An antibody Fv against a mycobacterial HicB family protein

The surface we are looking at belongs to a HicB family protein from Mycobacteriaceae. It takes in one face of a helix, where acidic and hydrophobic side chains lie together, the loop that leaves that helix, and a second loop alongside. Every structure and binding outcome here was predicted by computation, and none was measured.

The target sequence: MSADYRYEAQWSDEDGEFVGLTTEFPSLSFLAPTPDEALAGTKSLVADVLRDMARTGEAPPVPTAGG

The starting antibody: VH: QVQLVQSGAEVKKPGSSVKVSCKASGYTFIAWTISWVRQAPGQGLEWIGGIIPLKDTTNYNAKFQGRVTITVDKSTTTAYMELSSLRSEDTAVYFCAREALGPYPGLLFVWGQGTTVTVSS VL: DIQMTQSPSSLSASVGDRVTITCKASQSISSELAWYQQKPGKAPKFLIYAASILKSGVPDRFSGSGSGTDFTLTISSLQPEDFATYFCQQYDSLPLTFGQGTKLEIK

This is the structural model for those sequences.
């Protein structure tokens, strides 16, 4: 599930760091000094959220990349 | 267990402010939007606003704009709602709720127990 | 703002009855509608989302239907624990808005 989501890193002028983002969770982001760290942090955050959803029975979003 | 535990009842005079707390536990606090909803006696539910803790991004119902401030303390996993310039019609039970993420933003999936705020002279 | 209008405002019924509560939106909300149950002195309890999908653990005597502007909550065989007020809520757009509620009283 989390491996199928779309992740990207963008530079944030406002924050002076890279921001990791994911299309399927628009409200999630992770700031880090490098793009690789921002991506890794975002993936870890999504994994945490997916575990939270599993505990409450909330359905996770359908990945857009794999269709 | 996912829980939202709110601060105790408040009695306030008109013109004053109230700040209600909502202590969250059992989930990844920074990732989930917290909304605030109120219910006046014998009335329906009214959305006040919400905050995305990760981004400190707030959205407020225009009816409360200028009188409400919603904040979070990430270190204590606690959300706050402060309502100023209180009037008697602000007497209500105030709830915090955690919104769903993913395909259903705006669903109020987990609720706090409520905080009664009474505004009277 | 999207106005949500529930009917009836109150309803009396006996255990075992089938009851129906309706909710109408002032504009199309697609299927972005939730139903909540609230007992006196308690927070609302989430029942149904996407107009028709039951939250895990909600008894299957509860069902929801509708899309666009007209929505229905049905309890197929009323139980004593179903005495409560029921609210619909749209989550299509901000501000989030609720119906005024339907008080269900057990005869």
């Amino acid at each position: 599930m989390s491996a199928d989501y779309r992740y990207e890193a963008q530079w944030s002028d406002e924050d002076g760091e890279f921001v990791g983002l994911t299309t399927e969770f628009p409200s999630l982001s992770f700031l880090a000094p490098t793009p690789d760290e921002a991506l890794a942090g975002t993936k870890s955050l999504v994994a945490d959220v997916l575990r939270d959803m599993a505990r409450t029975g909330e359905a996770p979003p359908v990945p857009t990349a794999g269709g | 267990q996912v829980q939202l535990v709110q601060s105790g009842a408040e009695v306030k005079k008109p013109g004053s402010s109230v700040k209600v707390s909502c202590k969250a536990s059992g989930y990844t606090f920074i990732a989930w939007t917290i909304s605030w909803v109120r219910q006046a006696p014998g009335q329906g539910l009214e959305w006040i606003g919400g905050i995305i803790p990760l981004k400190d991004t707030t959205n407020y119902n225009a009816k409360f704009q200028g009188r409400v401030t919603i904040t979070v303390d990430k270190s204590t996993t606690t959300a706050y709602m402060e309502l100023s310039s209180l009037r008697s019609e602000d007497t209500a039970v105030y709830f915090c709720a955690r919104e769903a993420l993913g395909p259903y933003p705006g669903l109020l999936f987990v609720w706090g127990q409520g905080t009664t705020v009474t505004v009277s002279s | 703002d999207i106005q949500m209008t529930q009917s009836p405002s109150s309803l009396s019924a006996s255990v075992g009855d089938r009851v129906t509560i309706t909710c109408k939106a002032s504009q199309s909300i697609s299927s972005e509608l939730a139903w909540y149950q609230q007992k006196p002195g308690k927070a609302p309890k989430f029942l149904i989302y996407a107009a028709s999908i039951l939250k895990s653990g909600v008894p299957d005597r509860f069902s929801g239907s509708g899309s666009g502007t007209d929505f229905t909550l049905t309890i197929s065989s009323l139980q004593p624990e179903d005495f409560a007020t029921y609210f619909c809520q749209q989550y299509d757009s901000l501000p989030l808005t609720f119906g005024q509620g339907t008080k269900l009283e057990i005869k």

Residues are numbered sequentially along each chain, not by an antibody scheme, and those called heavy or light belong to the binder. At the outset, CDR-H1 lay along the helix around target Asp52, CDR-H2 met the loop around target Ser27, and CDR-H3 reached from target Phe25 to Glu58. Each round made one edit to the best design so far.

1. We begin with heavy Pro103 to Tyr, which was predicted to perform worse than the starting design. The proline, in CDR-H3, had rested against target Pro61, and the variant could not be placed reliably. The loop may have depended on proline's compact, constrained ring.

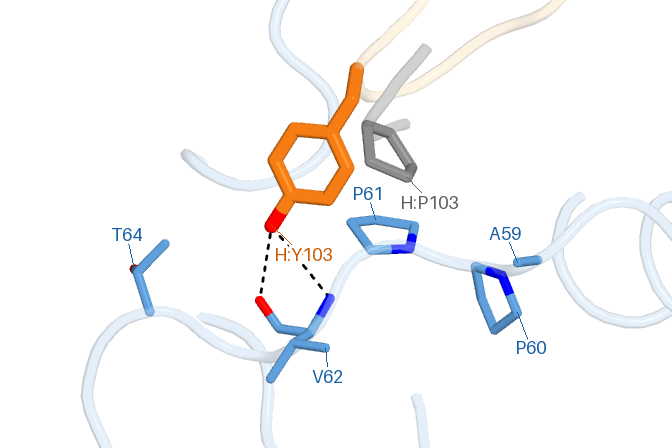
Heavy Pro103 to Tyr near target Ala59, Pro60 and Pro61, with the old side chain gray, the new one orange and target residues blue. Throughout, dashed lines are the polar contacts of just the one model drawn; a bond that most other predictions lack is treated as absent in the text.

2. For heavy Thr28 to Leu, the prediction was impaired binding. This CDR-H1 threonine had touched target Asp48 and hydrogen-bonded to target Asp52 through both backbone and side chain. The variant's position was uncertain, but leucine has no hydroxyl to offer a carboxylate, a likely cost.

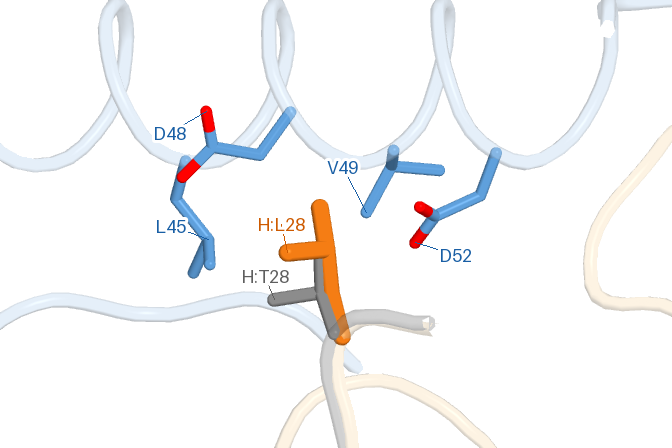
Heavy Thr28 to Leu, overlaid on the earlier pose, near target Asp48 and Asp52.

3. When heavy Phe109 was changed to Val, binding was expected to weaken. The ring, in CDR-H3, had lain against target Glu58. No dependable arrangement emerged for the variant, so its contacts could not explain the drop.

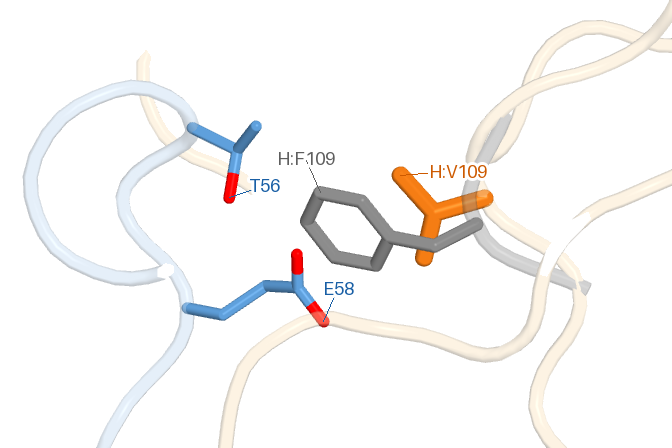
Heavy Phe109 to Val, overlaid on the earlier pose, beside target Thr56 and Glu58.

4. Heavy Phe109 to Ser fared worse in the prediction than the starting design. Where the serine sat was unclear, though so small and polar a residue may have offered little surface to target Glu58.

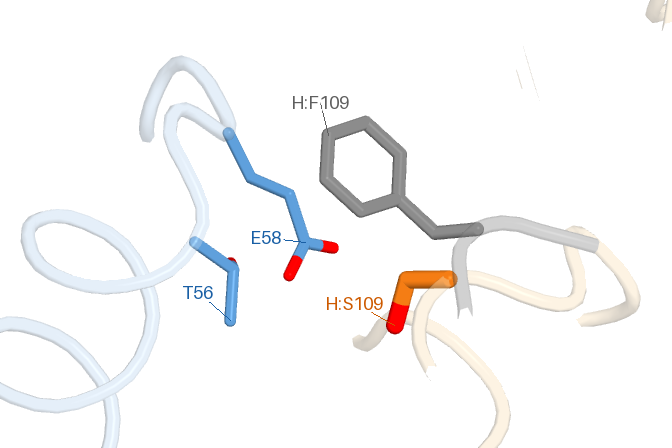
Heavy Phe109 to Ser beside target Thr56 and Glu58.

5. Heavy Tyr27 to Lys gave poorer modelled binding. The CDR-H1 tyrosine had leaned on target Asp52. A positive charge near an aspartate sounds attractive, yet the variant found no convincing fit, perhaps because a flexible chain could not replace the ring's support.

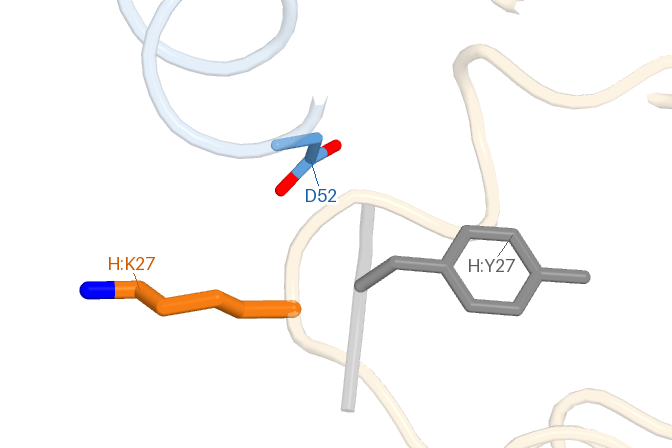
Heavy Tyr27 to Lys, overlaid on the earlier pose, beside target Asp52.

6. With heavy Phe109 to Ile, the hold on the target was predicted to loosen. Isoleucine kept the position hydrophobic, but the complex was too uncertain to show whether contact with target Glu58 survived. In this background, hydrophobicity alone was apparently not enough.

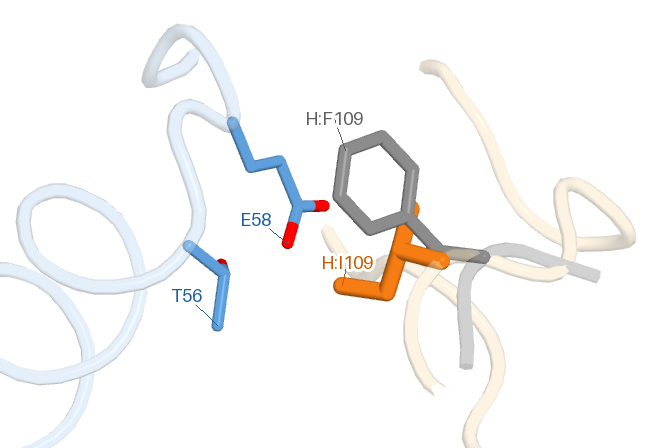
Heavy Phe109 to Ile beside target Thr56 and Glu58.

7. Heavy Thr33 to Ile was computed to do worse than the starting design. This CDR-H1 threonine had made no lasting contact with the target, and the variant had no reliable placement, leaving the result unexplained.

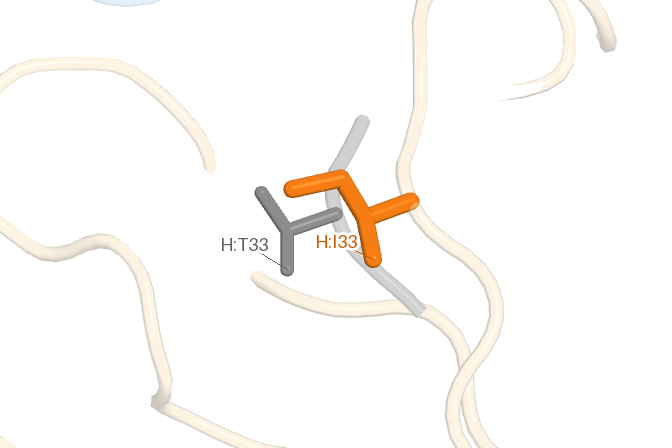
Heavy Thr33 to Ile, with no target residue near enough to draw.

8. For heavy Pro103 to Leu, predicted binding declined. Proline's contact with target Pro61 gave way to an uncertain complex, as with tyrosine, again suggesting that the ring's shape mattered. The starting design remained the best so far.

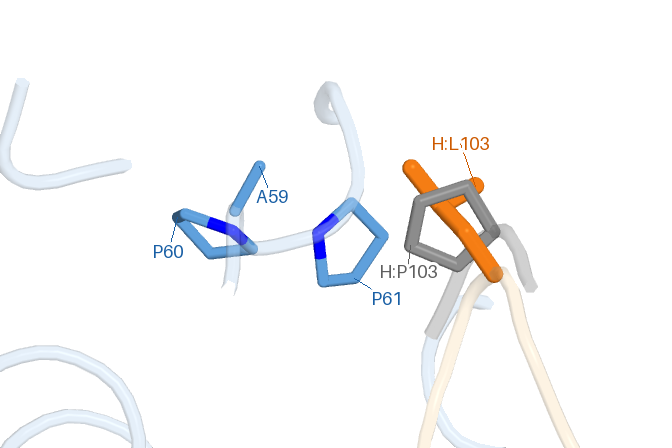
Heavy Pro103 to Leu near target Ala59, Pro60 and Pro61.

9. When heavy Gly102 was changed to Pro, binding was expected to strengthen, and the edit was kept. Glycine had only grazed target Glu24, Phe25 and Pro61. Proline settled against target Pro26, while heavy Leu101 gained contact with target Met53. Added nonpolar surface and a stiffer CDR-H3 may both have helped.

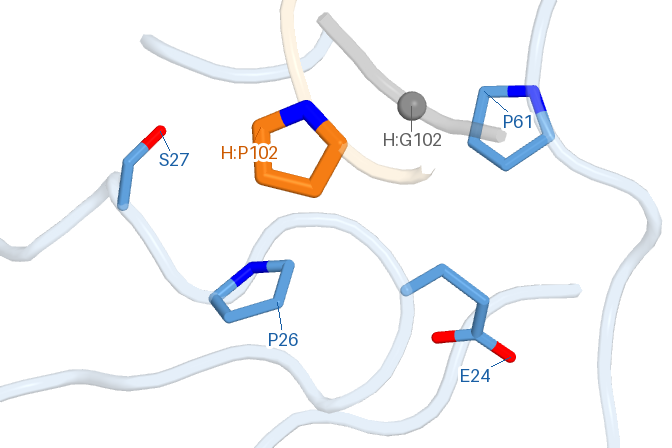
Heavy Gly102 to Pro near target Glu24, Pro26, Ser27 and Pro61.

10. Heavy Ala31 to Trp was predicted to perform far worse than the best design so far. The CDR-H1 alanine had brushed target Leu28, Leu45 and Val49, and with tryptophan no trustworthy arrangement appeared. That patch was hydrophobic, but probably left too little room for so large a ring.

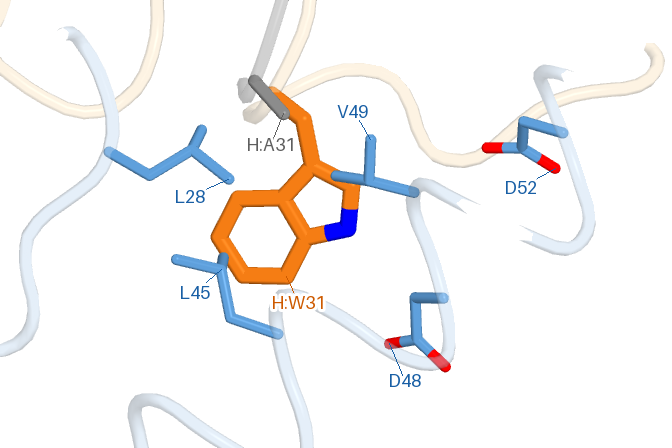
Heavy Ala31 to Trp near target Leu28, Leu45 and Val49.

11. Heavy Trp32 to His severely impaired modelled binding. From CDR-H1, tryptophan had spanned target Val49, Asp52, Met53 and Glu58, and hydrogen-bonded to that aspartate. The variant's placement was doubtful. Histidine can also donate a hydrogen bond, so the loss of broad nonpolar surface seemed the likelier cause.

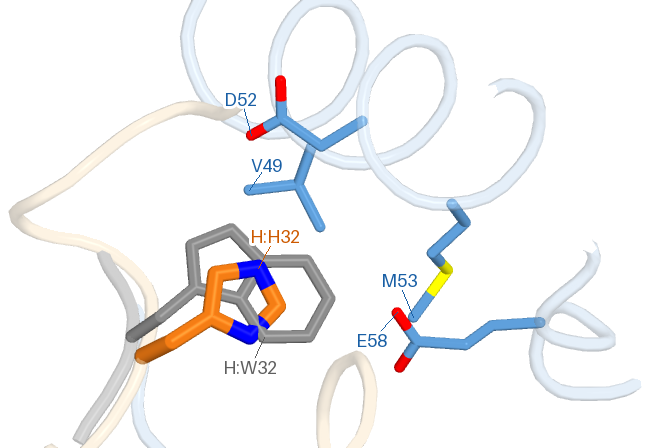
Heavy Trp32 to His, overlaid on the earlier pose, among target Val49, Asp52, Met53 and Glu58.

12. With light Lys55 to His, binding was predicted to tighten, and the edit was carried forward with heavy Pro102. The lysine, in CDR-L2, had no consistent partner on the target, whereas histidine lay against target Gly57. Glycine leaves its backbone exposed, which plausibly suited a flat ring.

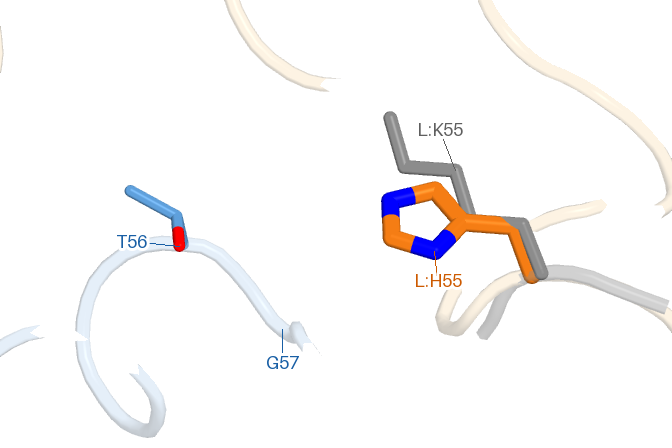
Light Lys55 to His beside target Thr56 and Gly57.

13. Heavy Leu101 to Glu was computed to fall short of the best design so far. This CDR-H3 leucine had nestled against target Phe25 and Met53, its backbone hydrogen-bonded to target Glu58. Glutamate traded these for a hydrogen bond to target Ser27, and contacts shifted at heavy Thr28, Trp32, Arg98 and Ala100. A charge was probably a poor match for that hydrophobic patch.

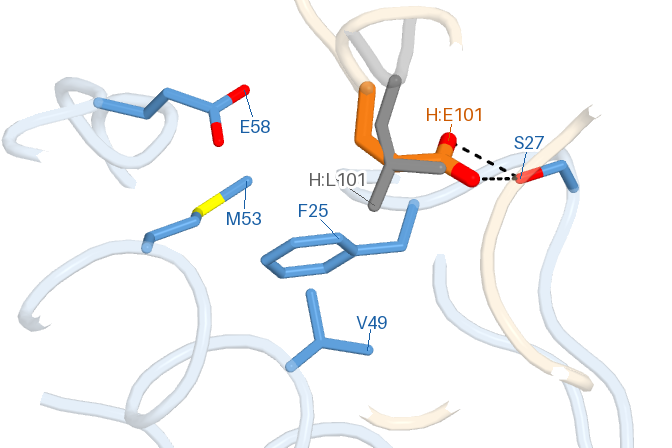
Heavy Leu101 to Glu near target Phe25, Ser27, Met53 and Glu58.

14. For heavy Thr28 to Asn, the prediction was weaker binding. The backbone hydrogen bond to target Asp52 survived, but the side-chain bond did not. Taken with the leucine result, this suggested that the site favored a precisely placed hydroxyl.

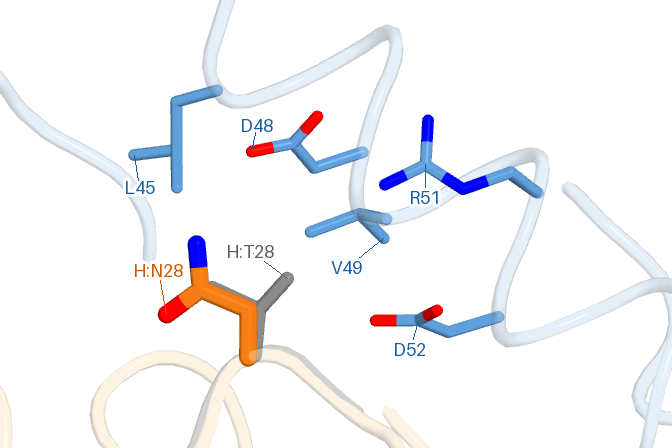
Heavy Thr28 to Asn near target Asp48, Arg51 and Asp52.

15. When heavy Phe109 to Val was applied again, now alongside heavy Pro102 and light His55, predicted binding strengthened, and the edit was kept. Valine preserved the contact with target Glu58. Heavy Thr28 regained target Asp48, and heavy Trp32 moved its hydrogen bond from target Glu58 to Asp52 while resting against that glutamate. Heavy Arg98 lost a hydrogen bond to target Thr56, and heavy Ala100 parted from target Glu58. The same shifts accompanied the decline in round 13, so they could not alone explain the gain. The contrast with round 3 suggested that valine's value depended on the edits around it.

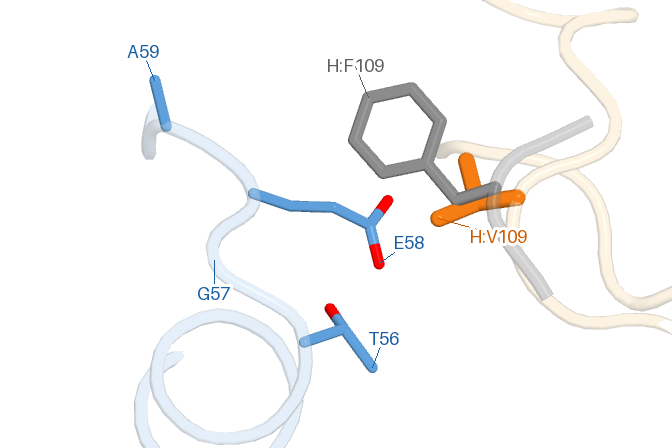
Heavy Phe109 to Val near target Thr56, Gly57, Glu58 and Ala59.

16. Heavy Gly26 to Leu was predicted to perform about on par with the best design so far, and glycine stayed. Both residues hydrogen-bonded to target Arg55 through the CDR-H1 backbone, which presumably left the side chain little to contribute.

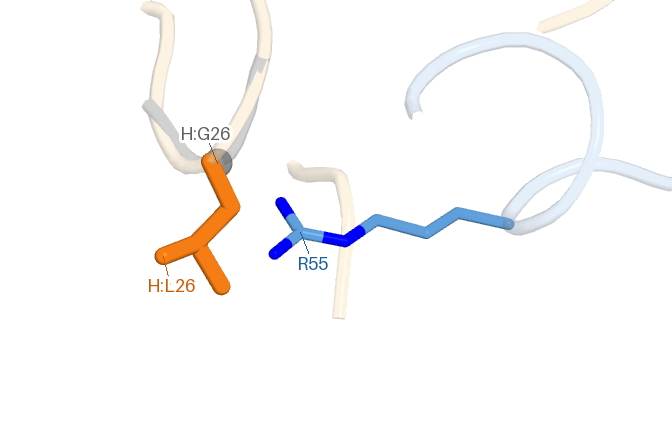
Heavy Gly26 to Leu beside target Arg55.

17. Heavy Leu101 to Trp sharply reduced modelled binding. Tryptophan kept leucine's contacts with target Phe25 and Met53 and added target Leu28 and Val49, while heavy Lys55 reached target Ser27. Heavy Pro102, however, came away from target Pro26 and Ser27. The bulky ring may have won its extra contacts by displacing its neighbor.

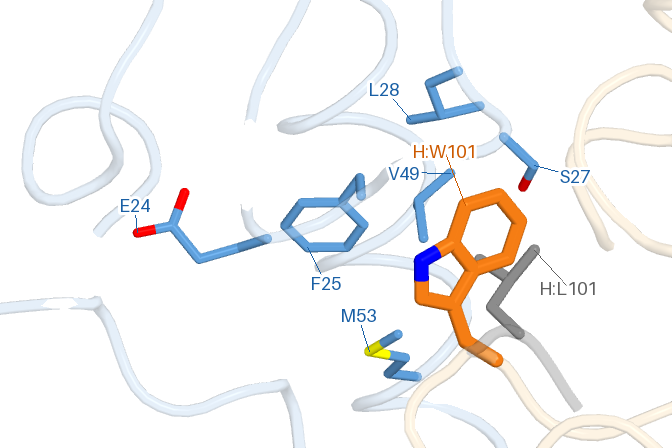
Heavy Leu101 to Trp among target Phe25, Leu28, Val49 and Met53.

The best design overall combined heavy Gly102 to Pro, light Lys55 to His and heavy Phe109 to Val. It was predicted to bind far better than the start, with a confidently modelled interface.

Its sequence: VH: QVQLVQSGAEVKKPGSSVKVSCKASGYTFIAWTISWVRQAPGQGLEWIGGIIPLKDTTNYNAKFQGRVTITVDKSTTTAYMELSSLRSEDTAVYFCAREALPPYPGLLVVWGQGTTVTVSS VL: DIQMTQSPSSLSASVGDRVTITCKASQSISSELAWYQQKPGKAPKFLIYAASILHSGVPDRFSGSGSGTDFTLTISSLQPEDFATYFCQQYDSLPLTFGQGTKLEIK

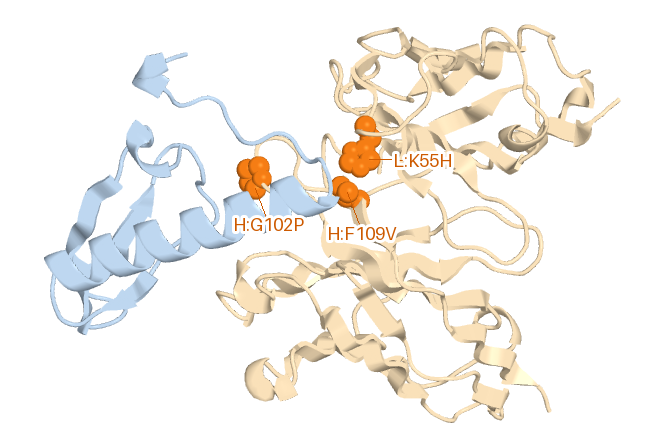
The final complex, with the target pale blue, the binder pale orange and side chains that differ from the start as orange spheres.

So what did this target want from a binder? Along the helix, the predictions favored a cluster around target Asp52: an aromatic ring at heavy 27, threonine's hydroxyl at heavy 28 and the broad ring of tryptophan at heavy 32. Against target Phe25 and Met53 they favored a medium-sized hydrophobic residue, heavy Leu101, followed by a proline at heavy 102 to meet target Pro26 and Ser27, and another at heavy 103. Beyond the helix, the favored design had histidine at light 55, lying on target Gly57 and hydrogen-bonding to the backbone of target Thr56. It met target Glu58 with a salt bridge from heavy Arg98 and with valine at heavy 109, preferred only once the other two edits were present.

The predictions argued against great bulk at heavy 31 or 101, lysine at heavy 27, glutamate at heavy 101, a smaller ring at heavy 32, isoleucine at heavy 33, and giving up heavy Thr28 or Pro103. On this surface, they favored a side chain that fitted over one that simply touched more of the target.